The target was a STAS/SEC14 domain-containing protein from Xanthomonadales: MLAPTPPDPGLREFHLHGERSLGAAIDAVDTFLRTAVADGVRGVLVDVRGLGGFAPPDLAARAAMVRRFAAICGGRLHLAMLCPPHYLDEERFGVVMARGLGLEGAAFEDEAEARAWLAQSAGTR

The starting binder was a nanobody, numbered sequentially rather than by antibody convention: QLQLVESGGGLVQAGGSMRLSCAASRNFANLRAGWHRQAPGKQRELVAKIYGSYISYADSVKGRFTISRDNTKNTVYLQMNSLKVEDTAVYYCAAKNFPYMVTYWGQGTQVTVSS

A model of the two together, with the target as the first chain:
């Protein structure tokens, strides 16, 4: 790559760090998502790899989180969550994120895949 | 349910080439496709993955293996060149649906590289 591509103004990033409760982490993401929707942003990358202070959420907590974010985002923006592997429960998260909930989102451990997914989702596919 | 069927495996001499195919039962263009392998006594490991224009390889196969995809045929390929005995493994096709966080697996195809 000889020169960097300019940042896409339709995409926004939020990077959380530090020790905090799961509830505080969810509230921070909630606030960020509400702001992104209000500003008309097309897609967001939320990086939680630097978070600590809580055990991986169980199924009920994951379902509640997905419902909360789905209500904020609707179909208005794409959400890529960049997570440590221990937060990824592919079957449970996939079921909770089912298209019947209306969430245009996905979780990743690989930053390049997260960015590729956002770029592809913002396209005409 | 998405079904994945691998083909193209078999016996090949060291230094040789082989092409694996993975046919999907329906359109999977929006899914990440990939190949994993599991040698006897070892953990399953990622070999290559492709999602849109993003392609990634395990270090052990870079320069020798090429992943590619034909969305009109719902098929992903693994071209394996300069094969080594240590490439002997069962090779599995995988497709990952990011919105559902689900990975679909094929049943695997044996690749045996003889010295």
């Amino acid at each position: 790559m000889l020169a960097p591509t300019p940042p896409d103004p339709g995409l926004r990033e939020f990077h959380l760090h530090g020790e905090r409760s799961l509830g505080a982490a969810i509230d921070a993401v909630d606030t960020f998502l509400r702001t992104a929707v209000a500003d008309g942003v097309r897609g967001v990358l939320v990086d939680v790899r630097g978070l600590g202070g809580f055990a991986p959420p169980d199924l009920a907590a994951r379902a509640a989180m997905v419902r909360r974010f789905a209500a904020i985002c609707g179909g208005r923006l794409h959400l890529a969550m960049l997570c440590p592997p221990h937060y990824l429960d592919e079957e449970r998260f996939g079921v909770v994120m089912a298209r019947g909930l209306g969430l245009e989102g996905a979780a990743f451990e690989d930053e390049a895949e997260a960015r590729a997914w956002l770029a592809q989702s913002a396209g005409t596919r | 349910q998405l079904q994945l069927v691998e083909s193209g495996g078999g016996l090949v001499q060291a230094g040789g080439s082989m092409r694996l195919s993975c046919a999907a039962s329906r359109n999977f263009a929006n899914l990440r496709a990939g190949w994993h392998r599991q040698a006897p006594g070892k953990q399953r490991e990622l070999v290559a993955k492709i999602y849109g224009s993003y392609i990634s390889y395990a270090d052990s196969v870079k320069g020798r293996f090429t992943i590619s995809r034909d969305n009109t045929k719902n098929t992903v390929y693994l071209q394996m060149n300069s094969l080594k005995v240590e490439d002997t493994a069962v090779y599995y096709c995988a497709a990952k649906n990011f919105p559902y966080m689900v990975t679909y697996w094929g049943q695997g195809t044996q690749v045996t590289v003889s010295s």

Every structure and binding effect described here was computed, not measured.

## Step 1: Positions 51 and 99

The binder's Tyr51 went to Ala and Pro99 to Tyr. Tyr51 had rested against the target's helical Ala116, Trp117 and Gln120, while Pro99 grazed its Gly105 and Ala106. I'd call the pair a heavy loser for predicted binding. No reliable placement emerged, perhaps because alanine left the helix uncovered or tyrosine crowded the strand.

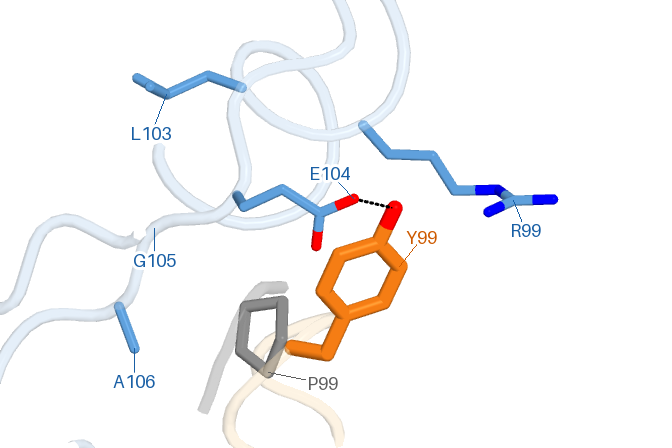
Pro99 to Tyr near target Gly105 and Ala106, with the old side chain gray, the new orange and target residues blue. In every panel, a dashed line is a polar contact in that particular model; a bond that most other predictions lack is treated as absent in the text.

## Step 2: Positions 30 and 99

Asn30, hydrogen-bonded to target Gln120, went to Leu, and the lightly engaged Pro99 to Ser. Against the target, this made for a far better predicted binder, which became the current lead. Leu30 lay against Gln120 and hydrogen-bonded to it through the backbone. Ser99 gained a hydrogen bond to target Trp117, and Tyr51 gained one to Gln120. Better packing and a less constrained loop may both have helped.

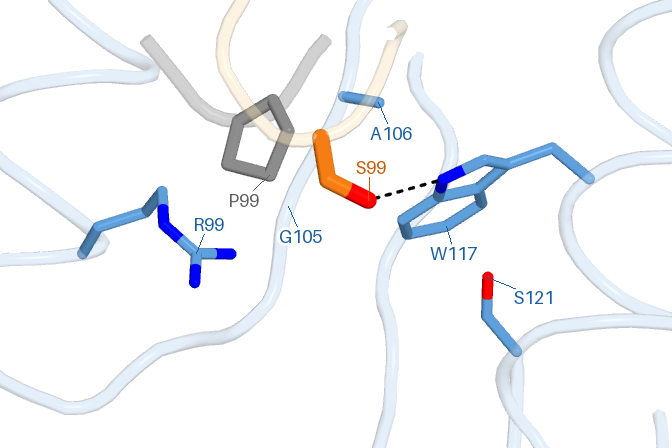
Pro99 to Ser near target Gly105, Ala106 and Trp117.

## Step 3: Positions 51, 98 and 99

Tyr51 went to Ser, Phe98 to Tyr and Ser99 to Tyr. All three had touched target Trp117, with Phe98 also meeting target Phe108 and Glu113. Put simply, this binder was predicted to stick far less tightly than the current lead. As in step 1, shrinking position 51 while enlarging 99 left no credible complex.

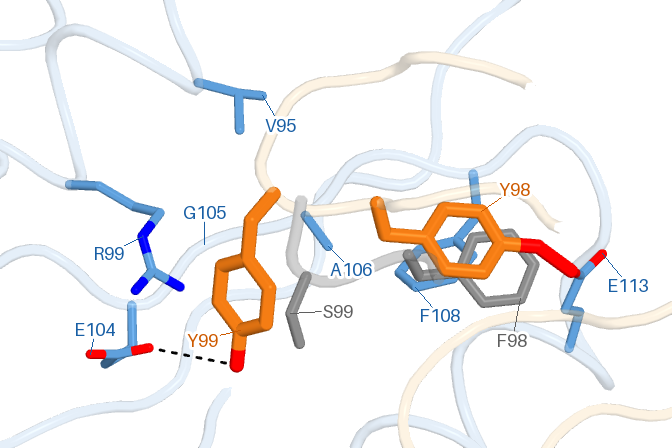
Phe98 to Tyr and Ser99 to Tyr near target Gly105, Phe108 and Glu113.

## Step 4: Positions 30, 98 and 101

Leu30 went to Gln, Phe98 to Asp and Met101 to Asp. In the current lead, Leu30 met target Gln120, Phe98 the target's aromatic residues, and Met101 its Arg92 and Val95. I'd call this set a big loser for modelled binding. Its placement was uncertain, plausibly because charged groups are costly to bury against nonpolar surfaces.

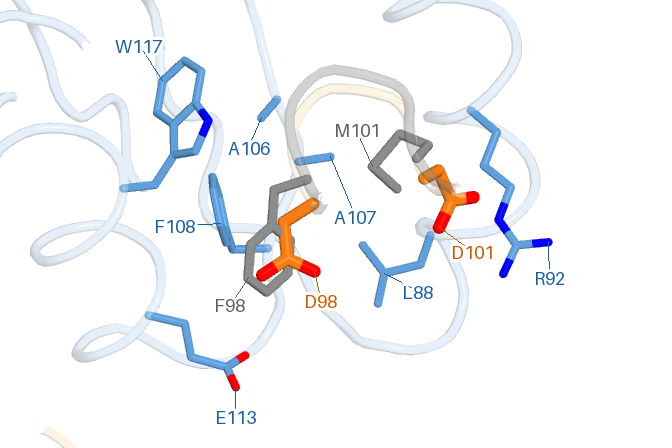
Phe98 to Asp and Met101 to Asp, overlaid on the earlier pose, near target Arg92, Phe108 and Glu113.

## Step 5: Positions 51, 54 and 100

Tyr51 went to Met, Tyr54 to Phe and Tyr100 to Gln. The first two had hydrogen-bonded to target Gln120 and Asp110 respectively, and Tyr100 leaned on target Arg99. Against the target, these substitutions made for a worse predicted binder. Met51 still covered target Ala116 and Trp117, and Gln100 still reached Arg99. Both hydrogen bonds vanished, however, and Phe98 and Ser99 lost hold of Trp117, suggesting a wider loosening.

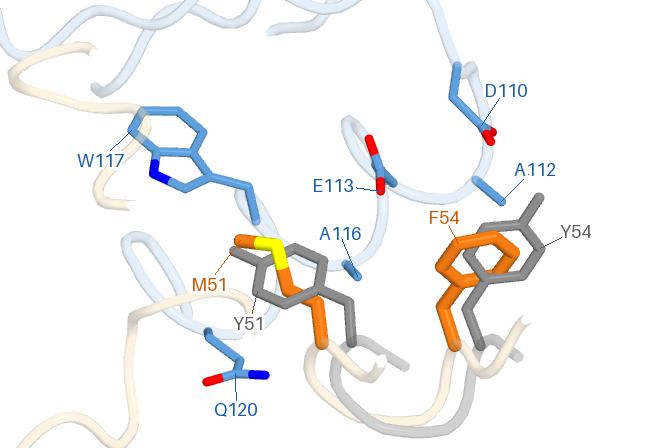
Tyr51 to Met and Tyr54 to Phe near target Asp110, Ala116 and Trp117.

## Step 6: Positions 32, 51 and 99

Arg32, salt-bridged to target Glu113, went to Asn. Beside target Trp117, Tyr51 went to Ile and Ser99 to Asn. Put simply, the binder was expected to stick much less tightly. No dependable structure showed why, although losing the charge pairing was a plausible cost.

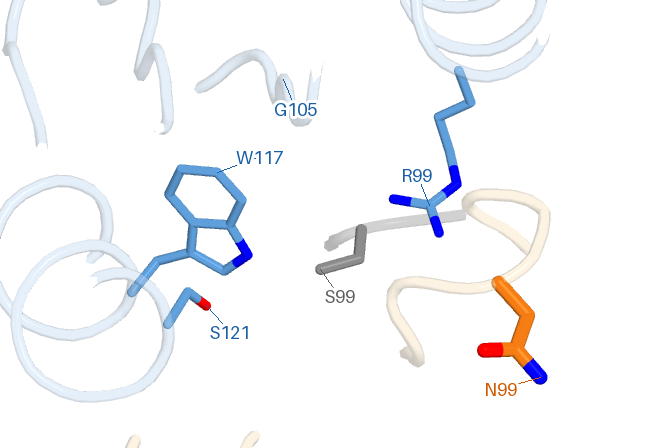
Ser99 to Asn, overlaid on the earlier pose, near target Gly105 and Trp117.

## Step 7: Positions 51, 54 and 98

Three rings bordering target Glu113 changed: Tyr51 to Trp, Tyr54 to Phe and Phe98 to His. I'd call the combination a severe loser for predicted binding. The binder could not be placed with confidence. Tryptophan may have been too bulky against the helix, but its effect was not isolated.

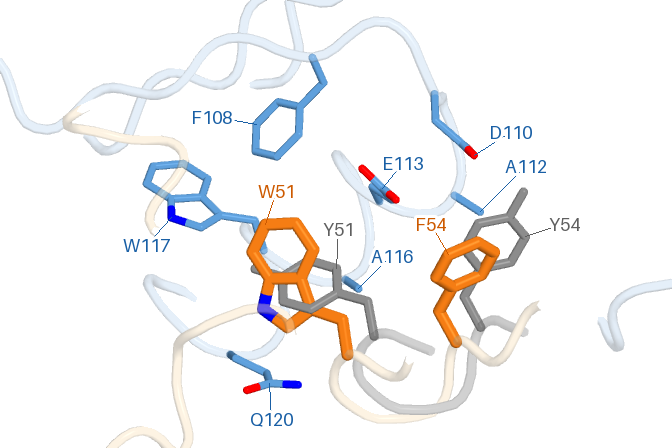
Tyr51 to Trp and Tyr54 to Phe near target Glu113, Ala116 and Trp117.

## Step 8: Positions 30 and 99

Leu30, beside target Gln120, went to Ile, and Ser99, bonded to target Trp117, returned to Pro. Against the target, this made for a far worse computed binder. No trustworthy pose emerged. Proline stiffens the backbone and lacks serine's hydroxyl, which might explain the loss, though isoleucine's branching could also have mattered.

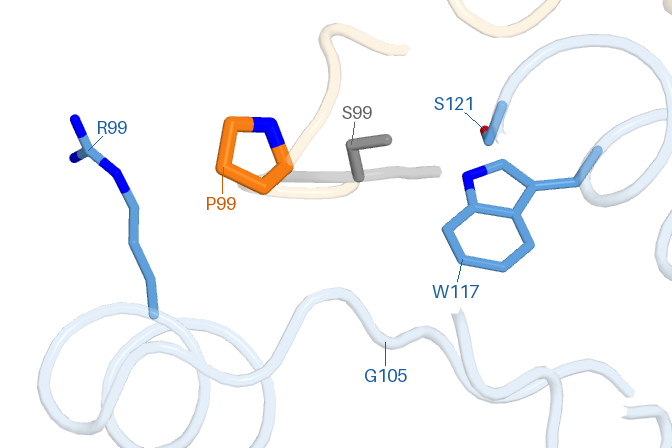
Ser99 to Pro near target Gly105 and Trp117.

## Step 9: Positions 30 and 98

Leu30 went to Phe and Phe98 to Arg, altering the contact with target Gln120 and that with target Phe108, Glu113 and Trp117. Put simply, the modelled binder stuck far less tightly. Its position was unresolved. Any attraction between arginine and Glu113 apparently could not offset the lost ring or the added bulk at 30.

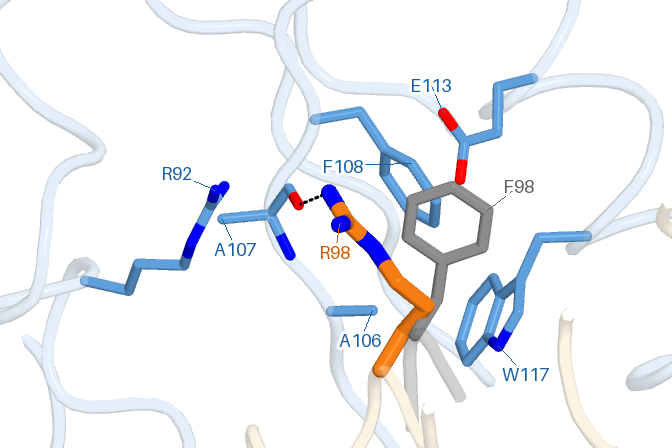
Phe98 to Arg near target Phe108, Glu113 and Trp117.

## Step 10: Positions 98, 99 and 100

In the CDR3 loop, Phe98 went to His, Ser99 to Asp and Tyr100 to Asp. The first two had engaged target Trp117, and the third target Arg99. I'd call this trio a loser for computed binding. His98 kept the aromatic contacts and hydrogen-bonded to target Glu113, while Asp99 formed a salt bridge with target Arg99. Asp100 only skimmed the surface, so lost packing may have outweighed the polar gains.

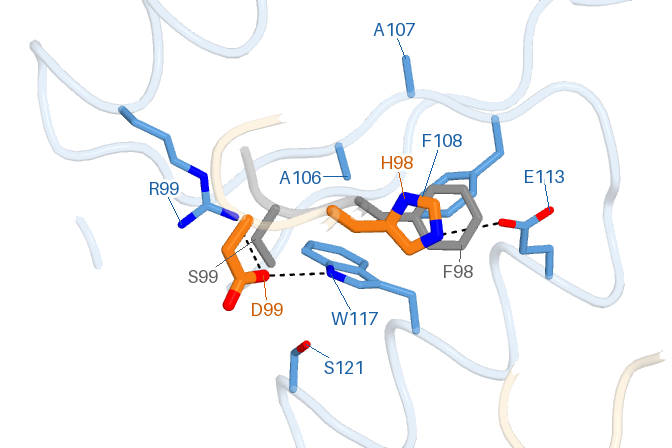
Phe98 to His and Ser99 to Asp near target Arg99, Glu113 and Trp117.

## Step 11: Positions 99 and 100

Ser99, hydrogen-bonded to target Trp117, went to Met, and Tyr100, resting on target Arg99, went to Arg. Against the target, the pair made for a worse predicted binder. Met99 touched Trp117 without the hydrogen bond, and Phe98 lost contact with that ring. Arg100 sat near the target's like-charged Arg99, probably adding repulsion.

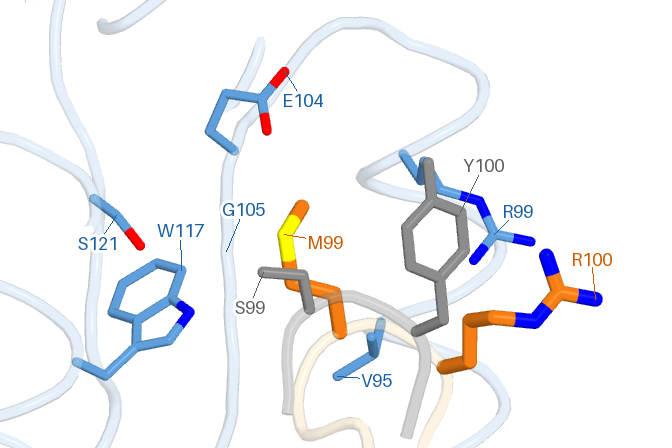
Ser99 to Met and Tyr100 to Arg near target Arg99 and Trp117.

## Step 12: Positions 51 and 98

Tyr51 went to Phe and Phe98 to Met; both had lain against target Glu113 and Trp117. Put simply, the binder was predicted to hold far less tightly. No convincing complex formed, hinting that hydrophobicity alone was insufficient at 98, although the hydroxyl at 51 was also gone.

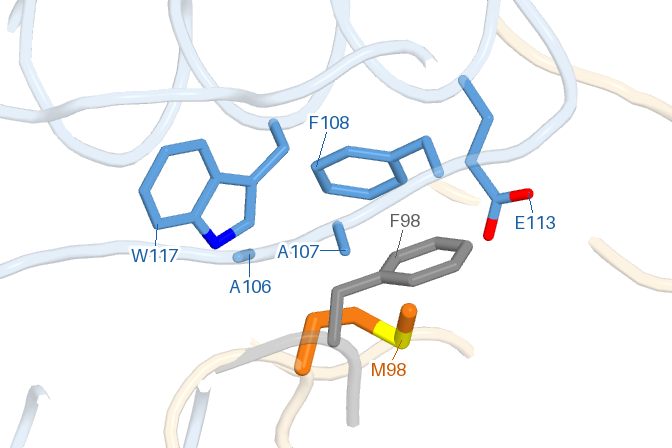
Phe98 to Met near target Phe108, Glu113 and Trp117.

## Step 13: Positions 30, 51 and 99

Leu30 went to Tyr and Tyr51 to Phe, both beside target Gln120, while Ser99, bonded to target Trp117, went to Asp. I'd call this roughly neutral for predicted binding, and the current lead stayed. Tyr30 kept the backbone hydrogen bond, and Phe51 kept the packing without bonding to Gln120. Asp99 held Trp117 and added a salt bridge to target Arg99, possibly compensating. Tolerance of Phe51 here cast more suspicion on Met98 in step 12.

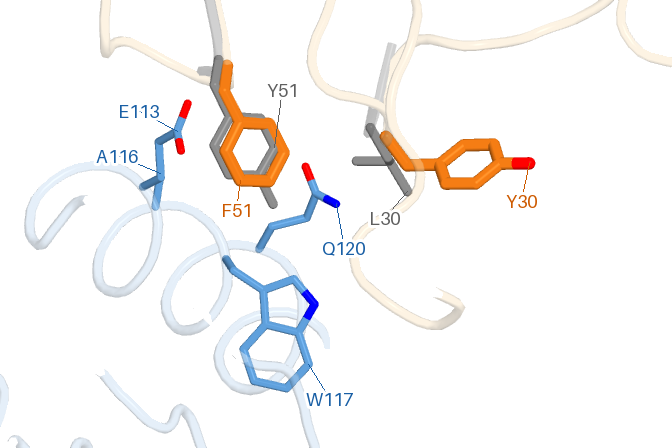
Tyr51 to Phe and Leu30 to Tyr near target Ala116, Trp117 and Gln120.

## Step 14: Positions 32, 51 and 99

Arg32 went to Leu, Tyr51 to Lys and Ser99 to Asp, changing partners of the target's Glu113 and Trp117. Against the target, this made for a much worse modelled binder. No reliable arrangement was found. Since Asp99 had just been tolerated, the likelier causes were losing Arg32's salt bridge and placing lysine against a nonpolar patch.

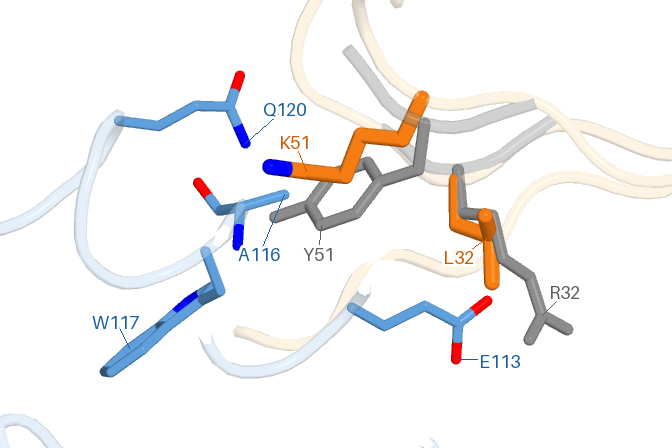
Tyr51 to Lys and Arg32 to Leu, overlaid on the earlier pose, near target Glu113, Ala116 and Trp117.

## Step 15: Positions 51, 96 and 101

Tyr51 went to Leu, Lys96 to Arg and Met101 to Leu. Tyr51 had covered the target helix, Lys96 had no consistent partner, and Met101 touched target Arg92 and Val95. Put simply, this binder was predicted to stick far more tightly, and it became the current lead.

The pose shifted. Leu101 nestled among target Leu88, Phe93, Gly94, Met97 and Ala107, while Leu51 retained target Ala116 and Trp117. Phe98 gained a backbone-to-backbone hydrogen bond with Ala107, and Ser99 now met target Leu103 and bonded to the backbone of target Gly105. The binder's Lys49 and Tyr54 lost their polar links to target Asp110. Burying Leu101 seemed the likeliest benefit, but no substitution was tested alone.

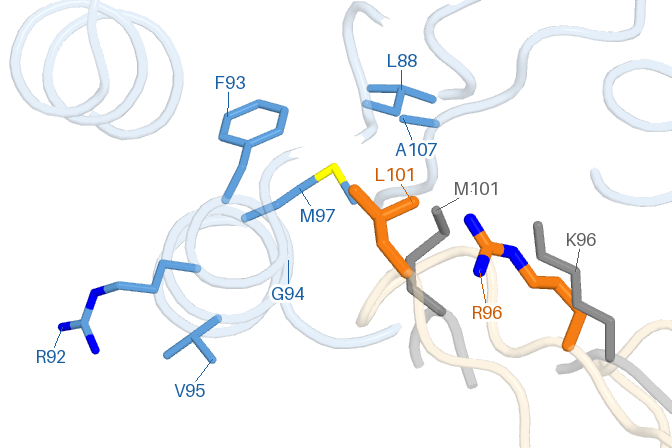
Met101 to Leu and Lys96 to Arg, with target Leu88, Phe93, Met97 and Ala107.

## Step 16: Positions 29 and 99

Ala29, which only brushed target Gln120, went to Ile, and Ser99, beside target Leu103 and Gly105, went to Thr. I'd call the pair about neutral for predicted binding, and neither was kept. Ile29 rested on Gln120, while Thr99 preserved the Gly105 hydrogen bond and traded Leu103 for target Ala98. The retained hydroxyl probably did much the same job.

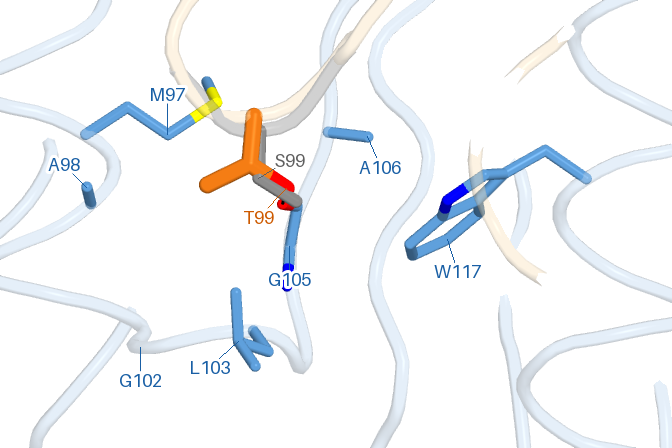
Ser99 to Thr near target Ala98, Leu103 and Gly105.

## What the predictions favored

The best design came from step 15 and carried Asn30 to Leu, Tyr51 to Leu, Lys96 to Arg, Pro99 to Ser and Met101 to Leu: QLQLVESGGGLVQAGGSMRLSCAASRNFALLRAGWHRQAPGKQRELVAKILGSYISYADSVKGRFTISRDNTKNTVYLQMNSLKVEDTAVYYCAARNFSYLVTYWGQGTQVTVSS

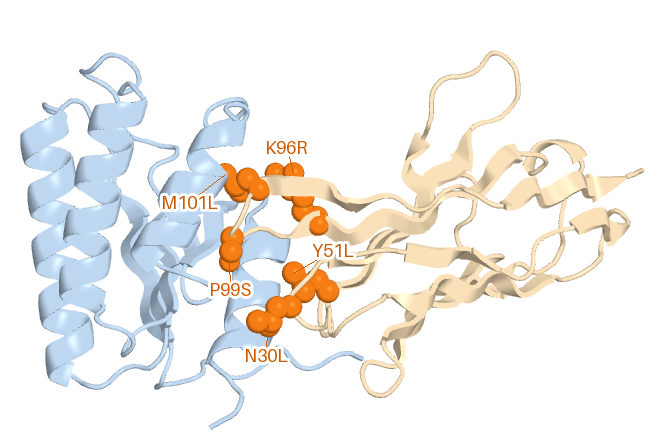
The final complex, with the target pale blue, the binder pale orange and side chains differing from the start as orange spheres.

Because substitutions always came in groups, individual preferences remained inferences. In CDR3, the predictions favored Phe98 against target Phe108, a small hydrogen-bonding residue at 99, and Leu101 in the hydrophobic patch around target Phe93 and Met97. Along the target's Ala112 to Ser121 stretch, they favored leucines at binder positions 30 and 51, with Tyr54 retained and Arg32 and Lys49 pairing with target Glu113.

The predictions argued against replacing Phe98, Arg32 or Tyr100, against proline or bulky residues at 99, and against tiny, charged or oversized residues at 51. Extra polar contacts did not guarantee better predicted binding, and the best design gave some up while gaining nonpolar packing.